Interviewer: What is the target, and where does the binder sit?

Designer: It is YceD, the large ribosomal RNA subunit accumulation protein from Hydrogenophilus, possibly just one domain of it. The site combines an acidic stretch, a helix with exposed leucines, the loop after it, and a hydrophobic patch near the C-terminus.

Interviewer: The target sequence is: MSEHPDLLAQVFDPVAFVRGDAPWSGKVAAARFARAAEQIGDLAATLDWRVEPERTPEGRAASRLRLEGVLPVVCPHCLAVAPWTVAIERLVVWYRSAAAIPEEELEEENWDARVMDEPITLLELLEEELLLAWPQGAVHDGCALPGPAQVGEPLSPFSVLLQMER

The starting minibinder, with three helices and 70 residues, is: DKEMVEILVTLSQREIKRRGIEPLGDMLLVVIEVVNRALEENGLGGMPDKEKQRLERGAFKRIRHAKALQ

Backbone model:
Amino acid sequence: MSEHPDLLAQVFDPVAFVRGDAPWSGKVAAARFARAAEQIGDLAATLDWRVEPERTPEGRAASRLRLEGVLPVVCPHCLAVAPWTVAIERLVVWYRSAAAIPEEELEEENWDARVMDEPITLLELLEEELLLAWPQGAVHDGCALPGPAQVGEPLSPFSVLLQMER
Amino acid sequence: DKEMVEILVTLSQREIKRRGIEPLGDMLLVVIEVVNRALEENGLGGMPDKEKQRLERGAFKRIRHAKALQ
């Protein structure tokens, strides 16, 4: 009999989680990341996940997400399977409404705001972070990259978008 | 390099129109895609992974914020 509930599949309640004041952790099979599945080279691989309760200085509920391990992935350039060392840590700060989120959060790089009344699971949160961290460059030795090394200041997509505002 | 920016603006506007995208965050994701592809096609290696991740995170923040206001 399994005595361990599937904590990743439940709708996550960040207020209750902070009140419980205890971290959750476990292992997650790569196969559970349905959105990433076509790019995963071994669906039996597992990653270690952890979520820790925190509060901001203002007393707001926060959750520190971690996802770590080695994930075999399909190299986007040559399609060979190569190991990717996953080491993700993000702080999510929970708000009752979008109106409460400071506008400065849009430029914040160290944490992300989310609104409590939209249901989400820990699995969905972890998968979003995994997809954002997904490597686009070479993931293994011997994979040829075209052209010279990147030089200079990269073009800002935000600058391009601003020029389109007419 | 102003010529490159003008080309990227044109390509991005065209792609956004083709997809019928209006929210700012979704438009930013398209622009990131267009810029990255253009850098790769011109032999410049694409955006560094860390910069692309930072820009994509910013776009997703805008998408989530706009949805929560509805």

What kind of evidence do we have?

Designer: Every structure and outcome here is computed, not measured. Each mutant is compared with the template, the best design so far.

Interviewer: Take V9T, in the binder's first helix. The valine rests against target V160 and M164.

Designer: The swap is predicted to be tolerated, and the template stays. Threonine keeps M164 and hydrogen-bonds to target Q163, perhaps offsetting a few contacts lost elsewhere.

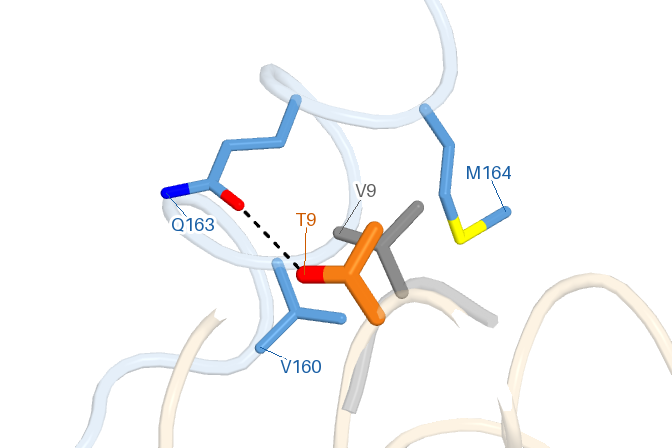
V9T beside target V160, Q163 and M164, with the old side chain gray, the new one orange and target residues blue. Here and below, any dashes link polar atoms that lie close in one sampled model; some don't hold up in repeat predictions, and the text doesn't count them.

Interviewer: What about R57E with F60L, in the third helix? R57 forms salt bridges with target D112 and E129, and F60 touches target L132.

Designer: Together they are predicted to be severely damaging, leaving no reliable pose. Glutamate facing two carboxylates is a plausible cause, though the smaller side chain at 60 may contribute.

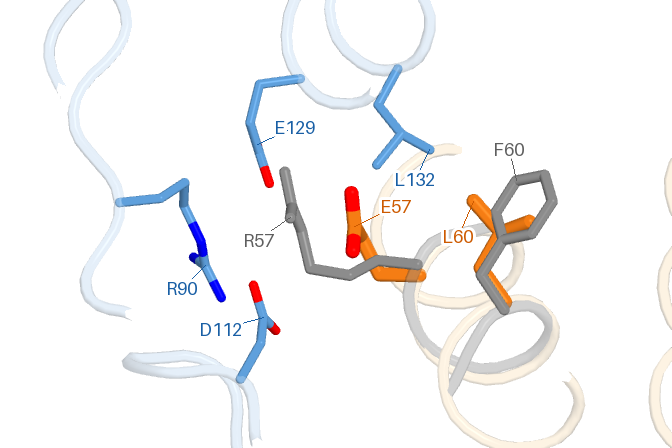
R57E and F60L laid onto the earlier pose, near target R90, D112, E129 and L132.

Interviewer: And M27F with R54L? M27, in the second helix, touches target L161, while R54 pairs with target E109.

Designer: This mutant is predicted to be strongly advantageous and becomes the template. L54 still touches E109, but F27 makes no lasting target contact. The binder shifts, so its D26 pairs with target R35 and its L28 meets target E128 and L131. That new seating may explain the gain, which I can't assign to either swap.

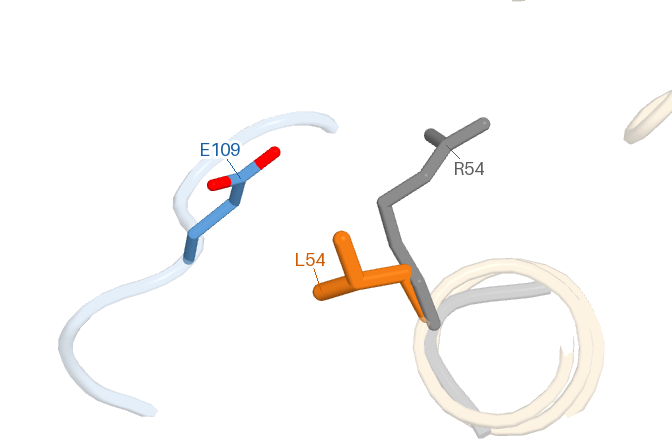
R54L beside target E109.

Interviewer: How do F60R and R62I fare? F60 now lies against target E128, and R62 against target L106.

Designer: The prediction is heavily damaging, with no trustworthy pose. Arginine at 60 could crowd the target's nearby arginines, or isoleucine could suit the acidic surroundings poorly; the two effects can't be separated.

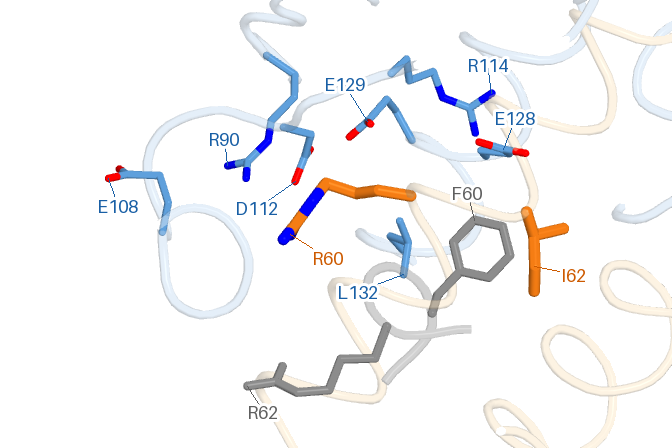
F60R and R62I laid onto the earlier pose, near target residues including R90, R114, E128 and L132.

Interviewer: Consider D26A with A68S. D26 has that salt bridge to R35, and A68 touches target V115.

Designer: Again the pair is predicted to be very damaging, and the binder finds no convincing placement. Alanine cannot pair with R35, and serine brings a hydroxyl to a nonpolar contact. Either could matter.

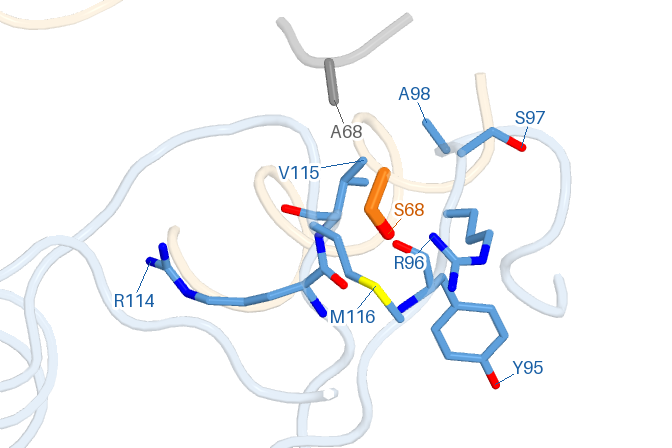
A68S laid onto the earlier pose, near target residues including A98, R114 and V115.

Interviewer: What of Q53N with L54R? Q53 hydrogen-bonds to the backbone of target A133 and W134, and L54 touches E109.

Designer: They are predicted to be tolerated, without displacing the template. In a shifted pose, asparagine bonds to the backbone of L132 and W134, and arginine regains the E109 salt bridge. Leucine at 54 therefore seems dispensable, at least alongside N53.

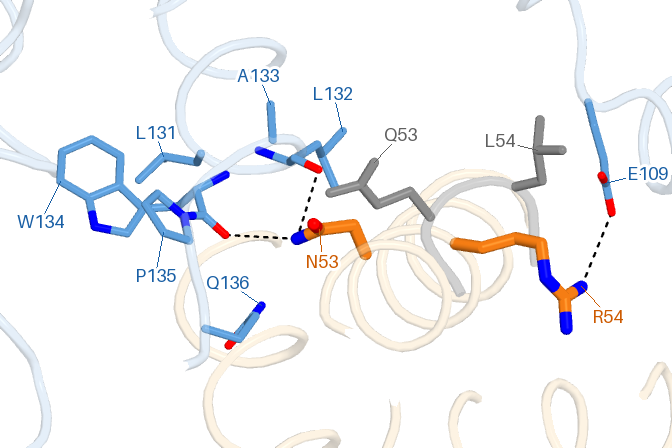
Q53N and L54R beside target E109 and L131 through Q136.

Interviewer: In the third helix, E56 hydrogen-bonds to target Q136. What does E56F do?

Designer: It is predicted to be advantageous, so the template now carries it too. The pose adjusts and the ring lies against Q136. Covering that glutamine with a nonpolar surface may be worth more than the hydrogen bond, and it removes a negative charge near an acidic target.

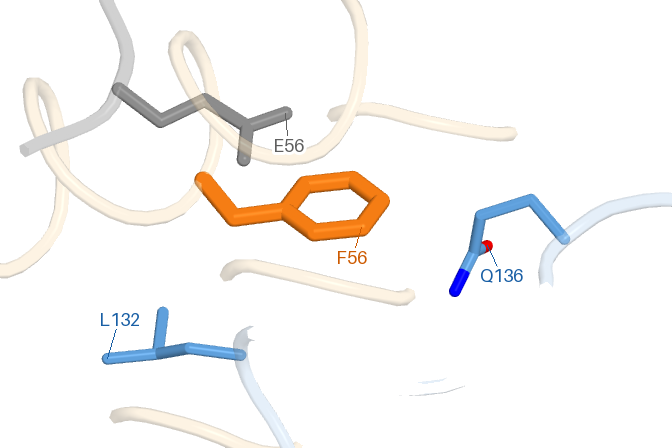
E56F beside target L132 and Q136.

Interviewer: Then A38W with F56I? A38 touches target F158, and F56 covers Q136.

Designer: The predicted result is tolerated, about level with the template, which stays. W38 has no persistent target contact, and I56 only grazes L132 and Q136. The binder moves and its I32 reaches F158, possibly compensating. So the ring at 56 may not be essential.

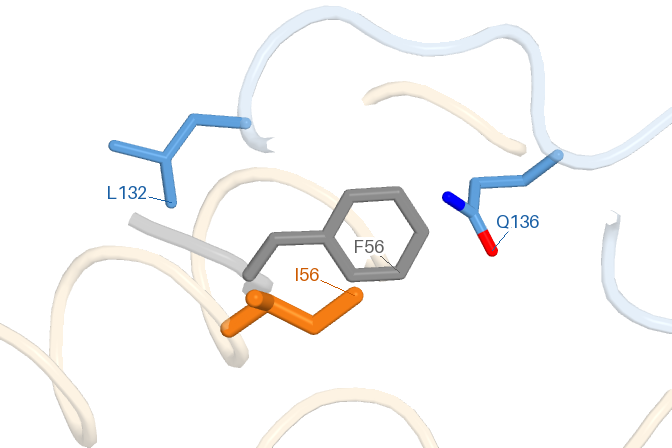
F56I beside target L132 and Q136.

Interviewer: I32, in the second helix, leans on target L131. How about I32D?

Designer: That one is predicted to be damaging. Aspartate hydrogen-bonds to Q136, while binder F56 leaves Q136 for L132. The new bond probably cannot repay the lost hydrophobic contact and the cost of putting a charge there.

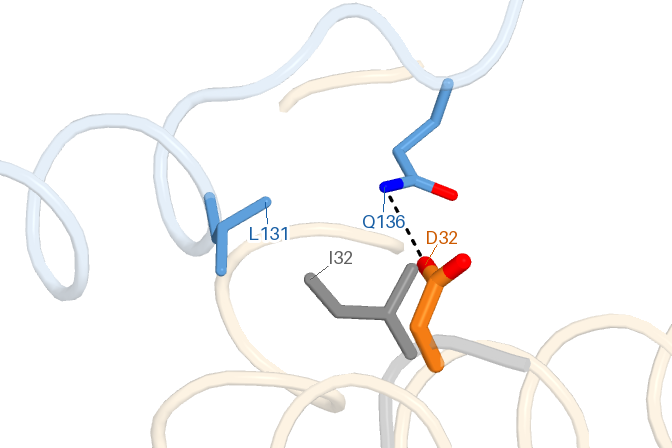
I32D beside target L131 and Q136.

Interviewer: And L11F, in the first helix, where leucine has no regular contact with the target?

Designer: It is predicted to be neutral, and the template stands. Phenylalanine doesn't engage the target either, which likely explains it.

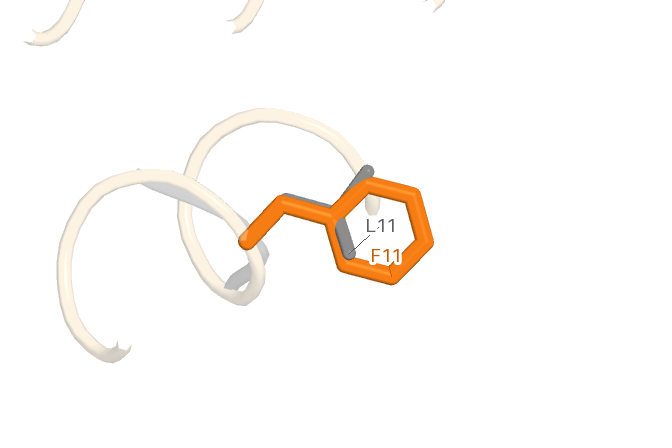
L11F with the old binder laid onto the new pose, and no target residue close enough to draw.

Interviewer: What happens with R57Q alone? The arginine bridges D112 and E129 and lies against target R90 and L132.

Designer: The swap is predicted to be damaging. Glutamine keeps only L132. The two salt bridges apparently outweigh any repulsion from R90, which also fits the mutant with glutamate here.

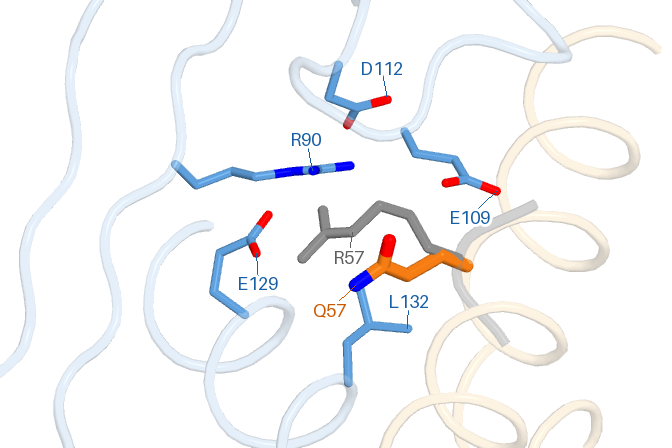
R57Q beside target R90, E109, D112, E129 and L132.

Interviewer: Take L44M with F60Q. L44 is in a binder loop, without consistent target contact, and F60 rests on E128.

Designer: This combination is predicted to be damaging. M44 stays clear of the target, and Q60 hydrogen-bonds to E128. I suspect the loss of the ring's broad packing surface, but position 60 never changes alone in these mutants.

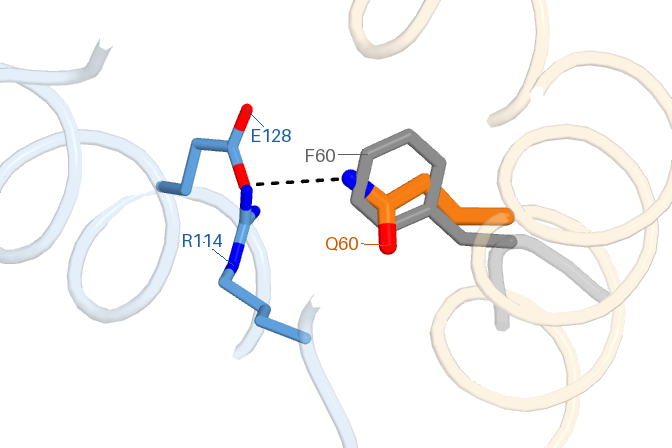
F60Q beside target R114 and E128.

Interviewer: What about E40D with L69D? E40, in the second helix, has no stable target contact; L69 touches target A98.

Designer: They are predicted to be tolerated, and the template is unchanged. D40 remains uninvolved and D69 still touches A98. Binder H65 trades L106 for target E105 and A113, and binder K2 loses its salt bridge to target E107. The binder's tip may be exposed enough to accept a charge.

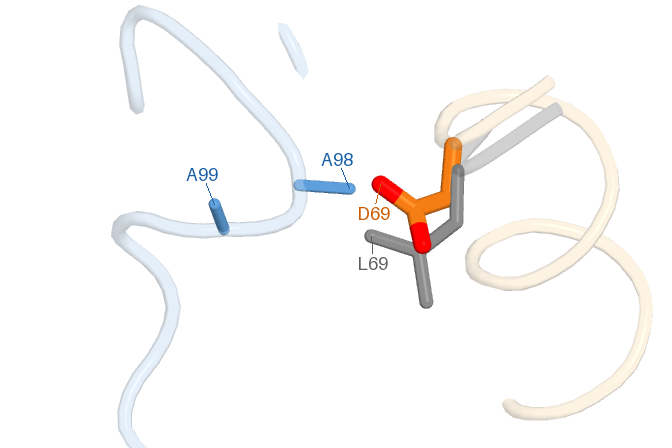
L69D beside target A98 and A99.

Interviewer: And Q53H, where glutamine bonds to the backbone of A133 and W134?

Designer: The prediction is neutral, so glutamine stays. Histidine makes both backbone bonds and touches L132 and A133. Like asparagine, it seems able to do the same polar job.

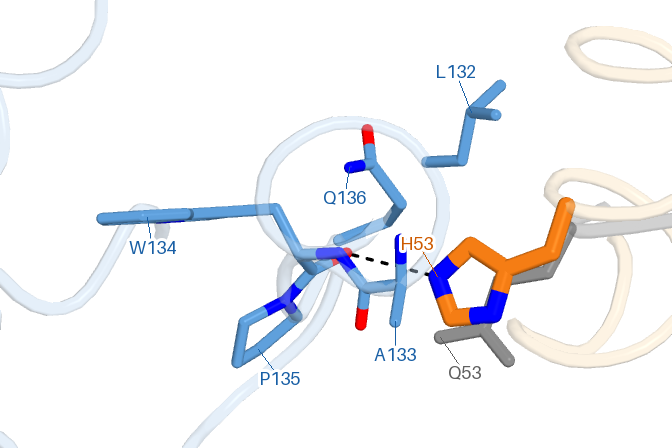
Q53H beside target L132 through Q136.

Interviewer: How does D26W fare, replacing the aspartate paired with R35?

Designer: It is predicted to be damaging. The pose shifts, tryptophan lies against R35, and the backbone of binder G25 bonds to that arginine. These seem poor substitutes for the charge pair, which the alanine mutant also lacks.

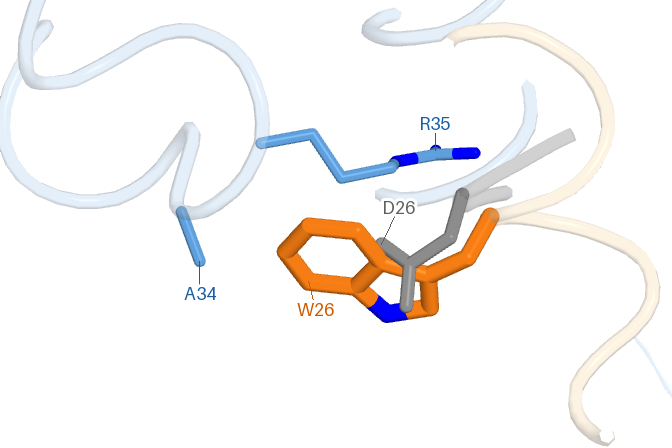
D26W beside target A34 and R35.

Interviewer: N42, in the second helix, hydrogen-bonds to target S156 and S159 and touches F158. What about N42W?

Designer: It is predicted to be tolerated, though it doesn't replace the template. Tryptophan holds no target contact, the binder shifts, and its R62 pairs with E107. The contacts don't fully explain why losing those hydrogen bonds costs so little.

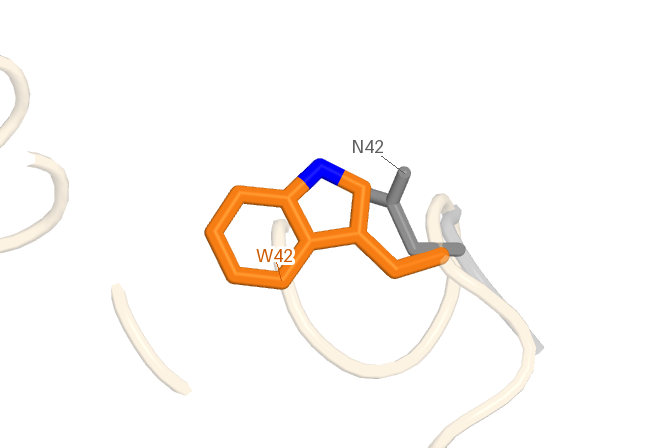
N42W with the old binder laid onto the new pose, and no target residue close enough to draw.

Interviewer: Which design is best overall?

Designer: The one carrying M27F, R54L and E56F. It is predicted to be strongly advantageous over the start, with a confidently modelled interface. Its sequence is: DKEMVEILVTLSQREIKRRGIEPLGDFLLVVIEVVNRALEENGLGGMPDKEKQLLFRGAFKRIRHAKALQ

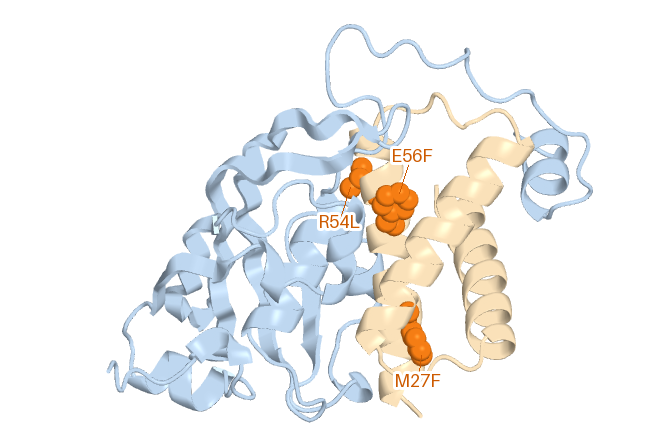
The whole final complex, with the target pale blue, the binder pale orange and side chains that differ from the start as orange spheres.

Interviewer: So what does this target want from a binder?

Designer: The predictions favor matched charges around a hydrophobic center. Keep binder R57 between target D112 and E129, D26 opposite target R35, and a nonpolar residue at 32 against target L131. Position 56, by target Q136, favors phenylalanine over glutamate, and isoleucine may serve. F60 looks worth keeping, though that evidence comes from paired swaps.

Position 53 accepts several side chains that hydrogen-bond to the target backbone, and 11, 40, 42 and 69 look permissive. In the model, binder L28 also covers target L131 and L132, K61 pairs with target E105 and D112, and the first helix covers target F158, but no swap tests those contacts.

Avoid removing the charges at 26 and 57 or putting an acid at 32. A new hydrogen bond is no guarantee of better predicted binding when it costs nonpolar packing.